Client: The target is a Nif11 domain-containing protein: MQPTPMTQTDAAVFGRLIKPDHSDFSPTAAREILSLQFDDDDKARMHQLSLKAQEGTLTPDEQAEIESYRRAGYMLGVLWSKARLSLSRAGLGAANGHHT

My starting nanobody, numbered sequentially along the chain: QVQLQESGGGLVQAGGSLRLSCAASGTTFSANSMGWYRQAPGKEREFVAAINSVGDTDYADSVKGRFTISRDNAKNTVYLQMNSLKPEDTAVYYCAVSKDEGYYFFFFSYWGQGTQVTVSS

The predicted pose of the binder on its target:
């Protein structure tokens, strides 16, 4: 009997965990999540990898590194999407929105 | 299919200004990051500026304070306002757009053909 294959991506599993179509983050939690960002070193690295991909000069290790950044970026995007939805449902979708 | 068309390049004297535009067609990019890169003769293509879907921006150190990236989602267009131009800004400028939605700036999969900017004396 073969081991059960991994049939789902990390992104799909993370989406099922976080449930980004549910608006149940508190406003405080949502604001903290929206403040998460890649730091300057990671941003610079992602730009460098984008250029290498355009030039066709990625190494196999750099291909793996791109995939790690893609997964992290997707996970961050899922969290941000849920955070924005949660603030919007609480009437706080504007920058400082405390009503409406 | 996705097409990117840069415009607004040209010849300008040092200290002058230019505004580059990049119109995207084939799909809507309101959820995607957009950016500008440049390549001077004999040099590697380098990052200039990027803007994500919520309006956060990032700039290369060499252009901070002089260049401004902006986007108009209704026109599916990204802009680069270039002020206080210097001879070292001479390059072909390339528009870039990410393929993936999500809110990271920096994986650009679609690239334009480029527009020449030449800054004299």

Consultant: Every structure and binding outcome here is computed, and none is measured.

Client: Does F106R make the binder bind better?

Consultant: No, it is predicted to bind worse. Phe106, in the binder's CDR3 loop, rests against the target's Lys43, Met46 and His47, with a backbone hydrogen bond to Ser50. Arginine yields no reliable pose, perhaps because it puts positive charge beside that lysine. The starting design remains the parent.

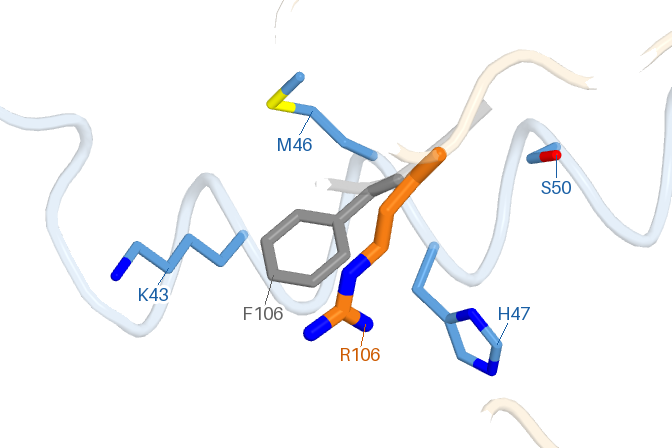
F106R near target Lys43, Met46, His47 and Ser50, with the old side chain gray, the new orange and target residues blue. The close-ups each come from a single predicted structure, whose polar contacts are dashed; the description keeps to bonds found in a majority of the models.

Client: Would it bind better or worse after V54F+F106Y?

Consultant: Better, the predictions say, making this the parent. In CDR2, Val54 has no lasting contact, whereas phenylalanine reaches the target's Gly77, Val78 and Ser81. Binder Tyr106 keeps target Met46 and His47 but loses Lys43 and Ser50. The pose also moves, and this round cannot apportion credit.

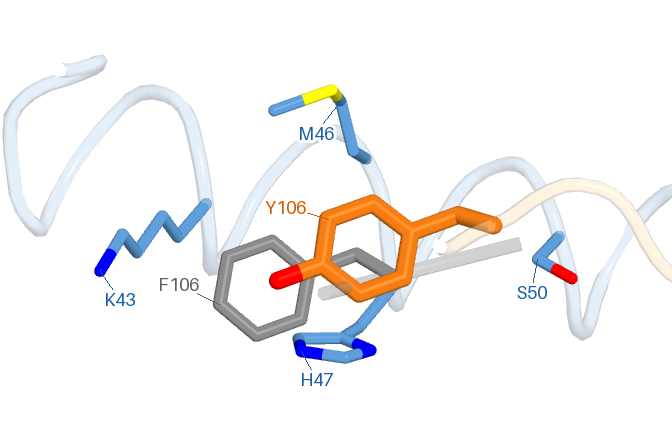
F106Y with target Lys43, Met46, His47 and Ser50.

Client: Is D100T+F108Y tolerated without loss of affinity?

Consultant: Yes, predicted affinity is about unchanged, and the parent stays. In CDR3, Thr100 gives up aspartate's salt bridge to target Arg70, while either ring at 108 only grazes target Ser50. The bridge seems dispensable here.

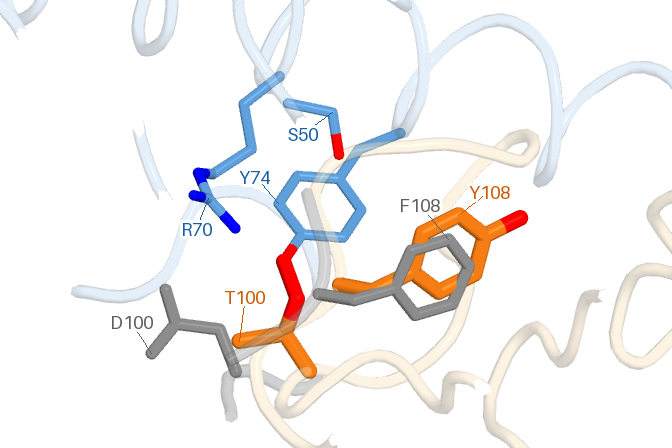
D100T+F108Y with target Ser50, Arg70 and Tyr74.

Client: Suppose F54I were present. Would this be a poorer binder?

Consultant: No, about as good in the model, so the parent stands. Isoleucine meets the target's Trp80 and Arg84 in a shifted pose. Binder Asp58 gains a hydrogen bond to target His47, while salt bridges to target Lys43 and Arg84 disappear. Gains and losses may cancel.

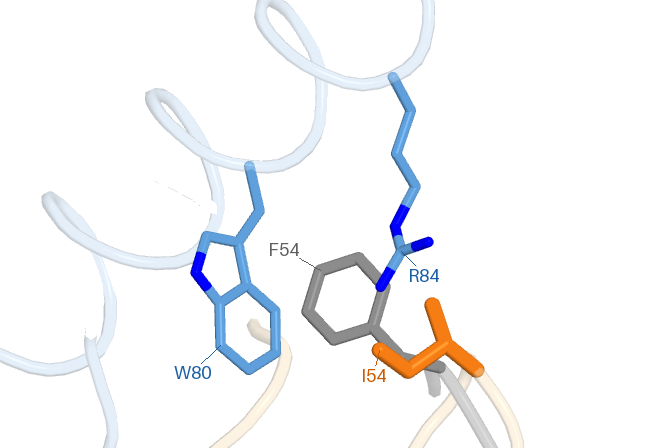
F54I with target Trp80 and Arg84, the old binder laid onto the new pose.

Client: Would the T57K variant bind more weakly or more strongly than the parent?

Consultant: Probably neither; the predictions are roughly equal. CDR2's Thr57 merely brushes target His98 and His99, and lysine finds no steady partner, suggesting a peripheral position. It is not kept.

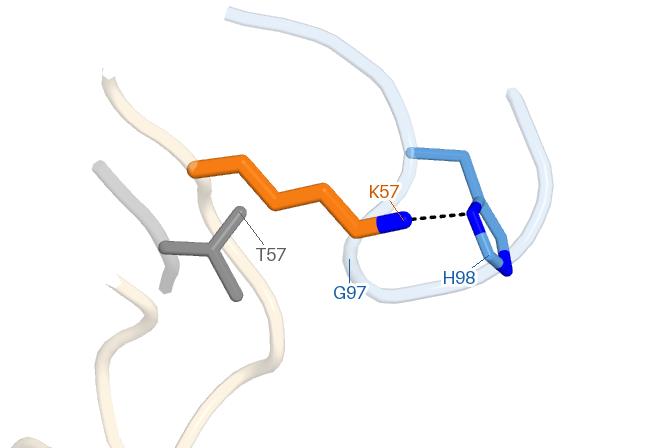
T57K with target Gly97 and His98.

Client: After Y106F, does the binder attach better?

Consultant: Yes, it is predicted to, and becomes the parent. Phenylalanine trades target Met46 for Lys43 and restores the backbone bond to Ser50. The pose shifts, setting binder Phe54 against target Trp80 and Arg84. Only V54F now differs from the start, so that substitution carries the gain so far.

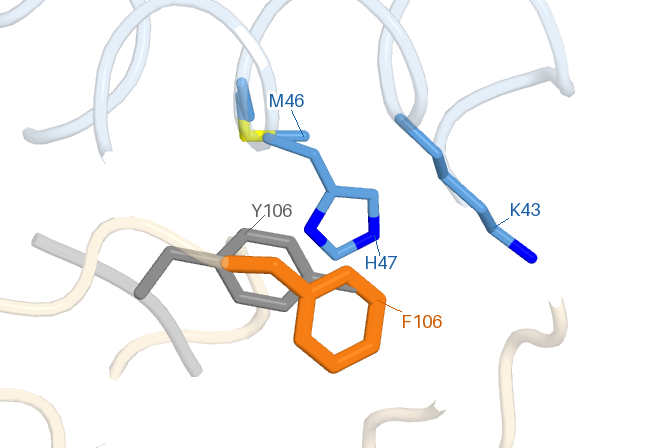
Y106F with target Lys43, Met46 and His47.

Client: Does F54Y+F108V improve binding?

Consultant: No, predicted binding is far worse, with no dependable pose, so both are dropped. In the parent, Phe54 lies against target Trp80 and Arg84, while Phe108 touches Ser50 and bonds to it through the backbone. The added hydroxyl or the lost ring could be responsible.

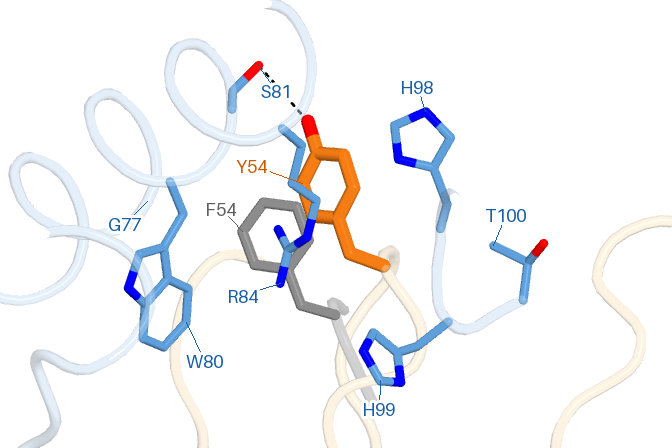
F54Y with target Gly77, Trp80, Ser81 and Arg84.

Client: Better or worse with Y104P?

Consultant: Worse, according to the model, and the parent holds. CDR3's Tyr104 touches target Leu76 and forms a backbone-to-backbone hydrogen bond with Gly73. Proline, which has no amide hydrogen, sits against Arg70 and Gly73 without that bond. Neighboring binder Phe105 loses target Met46, Tyr69 and Arg70, so proline may disturb this version of the loop.

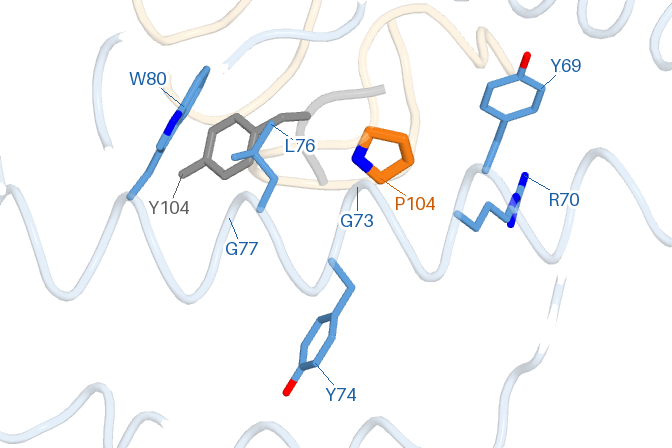
Y104P with target Arg70, Gly73, Leu76 and Trp80.

Client: Is Y103A tolerated?

Consultant: Yes, and predicted affinity even improves, giving a new parent. Alanine preserves this CDR3 position's contact with target Tyr74. Binder Asp100 now hydrogen-bonds to that tyrosine, and Phe54 gains a backbone bond to target Arg84. Removing the ring plausibly lets the binder settle closer.

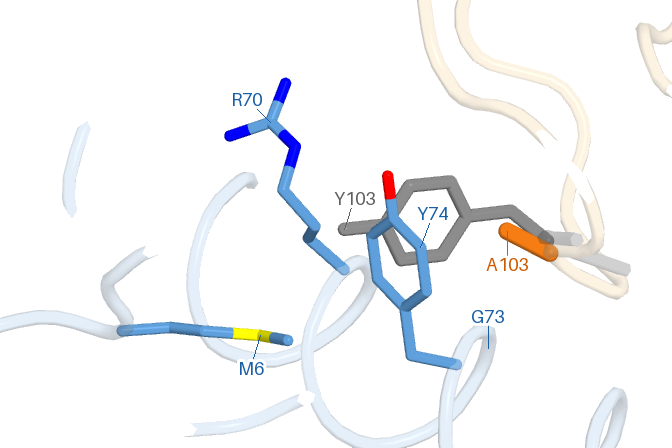
Y103A with target Met6, Arg70, Gly73 and Tyr74.

Client: Would D58I+E101A make it a poorer binder?

Consultant: Yes, a far poorer one in the predictions, lacking a credible pose. The parent stays. CDR2's Asp58 lies against target Lys43 and hydrogen-bonds to His47, a bond isoleucine's side chain cannot make. CDR3's Glu101 hardly reaches target Tyr74, so I suspect D58I, though it is not isolated.

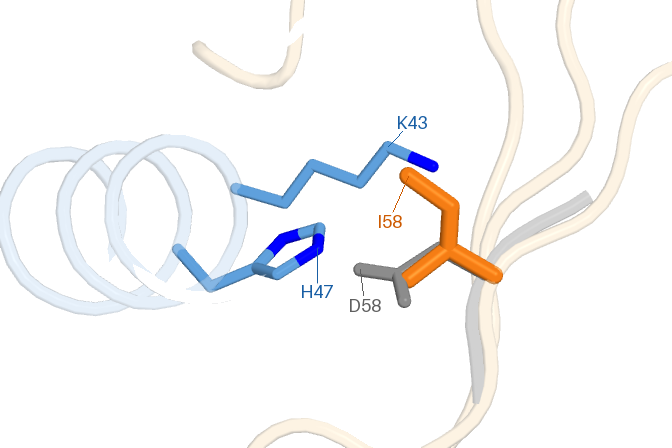
D58I with target Lys43 and His47, the variant laid onto the earlier design's pose.

Client: Is D100M+F105Y+F107W weaker or stronger?

Consultant: Much weaker, the model suggests, so none is kept. In CDR3, Met100 still touches target Arg70 but loses the salt bridge and the Tyr74 bond. Tyr105 abandons phenylalanine's contacts with target Met46, Arg70 and Gly73, and Trp107 keeps Ser50, Ala53 and Ile66 but loses Leu49. Lost polar pairing and added bulk may both contribute.

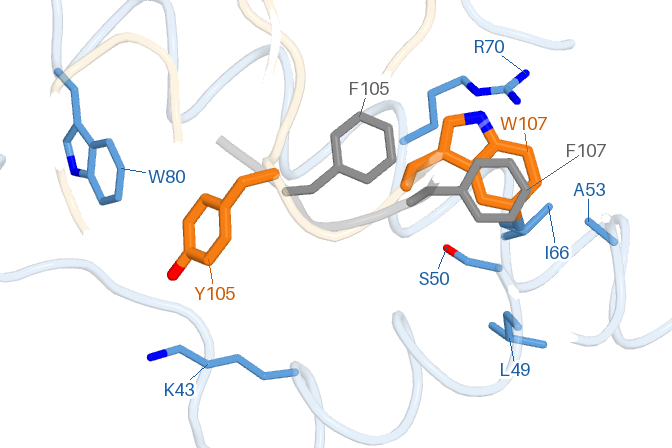
F107W and F105Y with target Leu49, Ser50, Ala53, Ile66 and Arg70.

Client: Does it attach better after D100G+F106Y?

Consultant: No, far less well by prediction, leaving the parent in place. Gly100 loses aspartate's hold on target Arg70 and Tyr74, and may loosen the loop. Binder Tyr106 adds target Met46, but the pose moves and Asp58's bond to target His47 goes. Neither substitution can be blamed alone.

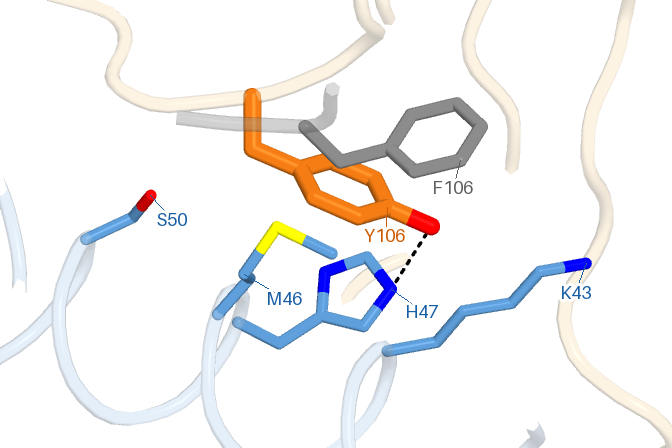
F106Y with target Lys43, Met46, His47 and Ser50.

Client: Does F105V+F107L help?

Consultant: Yes, predicted binding goes up, and this becomes the parent. Val105 retains only target Met46. Leu107 keeps target Ile66 and exchanges Leu49, Ser50 and Ala53 for Met46. Smaller aliphatic side chains may fit this hydrophobic patch more comfortably, even with binder Lys99 now near the like-charged target Arg70.

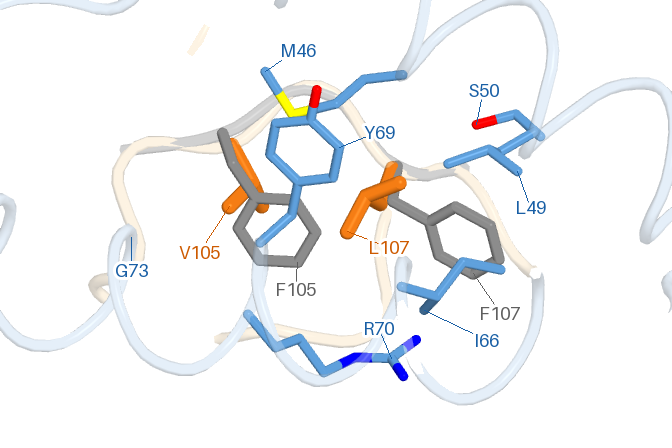
F107L and F105V with target Met46, Leu49, Ser50 and Ile66.

Client: Would F54I+F106Y bind better or worse?

Consultant: Worse, apparently, in the model, so the parent stays. Ile54 keeps target Trp80 but loses Gly77 and Arg84, including the backbone bond. Tyr106 preserves phenylalanine's contacts. That points toward position 54, where isoleucine was tolerated before that bond formed, but the evidence is indirect.

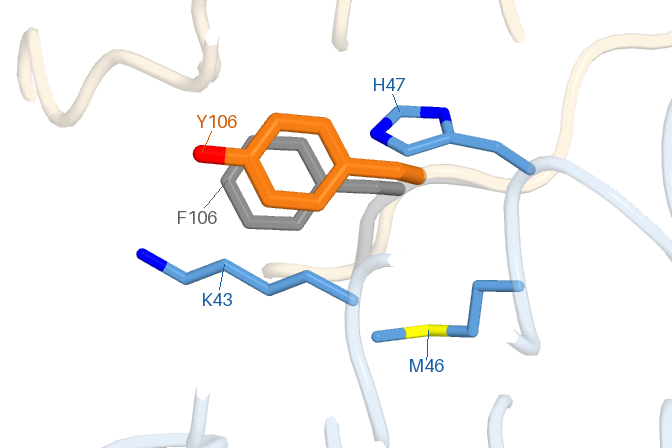
F106Y with target Lys43, Met46 and His47.

Client: Is S98T+Y104P+F106Y tolerated?

Consultant: Yes, and affinity is predicted to rise, making this the parent. CDR3 position 98 has no stable target contact either way, and Tyr106 keeps the existing ones. Pro104 loses target Gln37, Phe38 and the backbone bond but nestles against Gly73, Leu76 and Trp80, while binder Val105 picks up Phe38. Proline may suit the slimmer loop, although the contacts do not show which substitution helps.

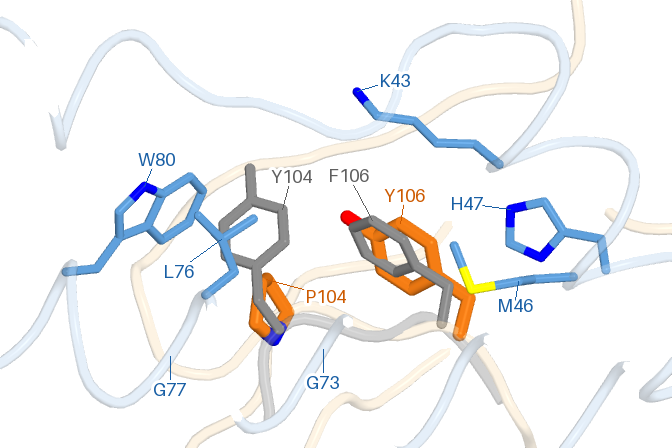
Y104P and F106Y with target Lys43, Met46, His47, Gly73, Leu76 and Trp80.

Client: Suppose E101P+P104L were present. Would binding suffer?

Consultant: Yes, greatly, by prediction, so both are dropped. Pro101 loses glutamate's faint contact with target Tyr74. Leu104 keeps target Leu76 and Trp80 but swaps Gly73 for Phe38, and binder Phe54 loses its bond to target Arg84. Relocating the proline may reshape CDR3 unfavorably.

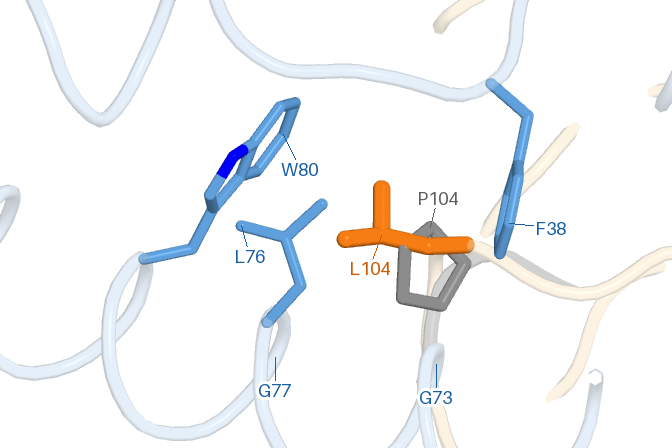
P104L with target Phe38, Gly73, Leu76 and Trp80.

Client: Would F54V+V105P be weaker or stronger?

Consultant: Most likely much weaker, as modelled, and the parent stands. Val54 only touches target Arg84, losing Gly77, Trp80 and the backbone bond. Pro105 leaves target Met46 and scarcely reaches Phe38. Both give up hydrophobic contact, which could explain the drop.

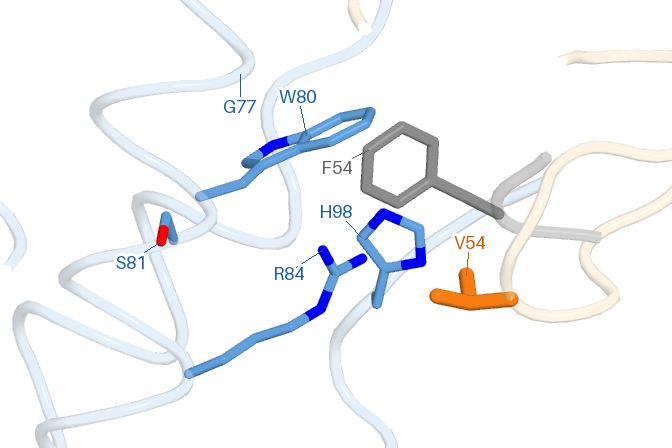
F54V with target Gly77, Trp80, Ser81 and Arg84.

Client: Which design is best overall?

Consultant: The one carrying V54F+S98T+Y103A+Y104P+F105V+F106Y+F107L, predicted to bind far better than the start, with a confidently modelled interface: QVQLQESGGGLVQAGGSLRLSCAASGTTFSANSMGWYRQAPGKEREFVAAINSFGDTDYADSVKGRFTISRDNAKNTVYLQMNSLKPEDTAVYYCAVTKDEGAPVYLFSYWGQGTQVTVSS

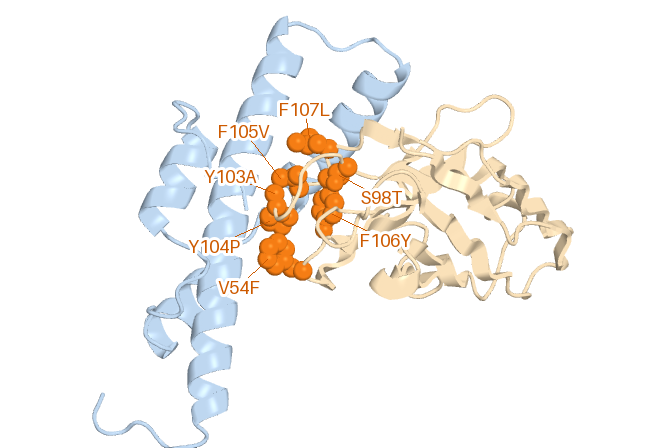
The whole final complex, target pale blue and binder pale orange, with side chains that differ from the start as orange spheres.

Client: What does this target want from a binder?

Consultant: The predictions favor hydrophobic coverage of its helices, supported by polar anchors. Binder position 54 suits phenylalanine, against target Gly77, Trp80 and Arg84. Position 106 suits phenylalanine or tyrosine, depending on context, over target Lys43, Met46 and His47. Around that ring, they favor compact side chains: alanine at 103, valine at 105 and leucine at 107, the last two meeting target Met46. Proline at 104 appears favorable only in that slimmer loop, with Thr98 and Tyr106 alongside.

They also support keeping binder Asp58 for target His47, Asp100 for Arg70 and Phe108 for Ser50, though none is tested alone. Framework Tyr37, Arg45, Phe47 and Trp111 cover the target's His47, Ser50, Leu51 and Gln54. The predictions disfavor arginine at 106 and, less certainly because substitutions come together, valine or tyrosine at 54, larger rings at 105 and 107, proline at 101 or 105, and nonpolar replacements for those aspartates.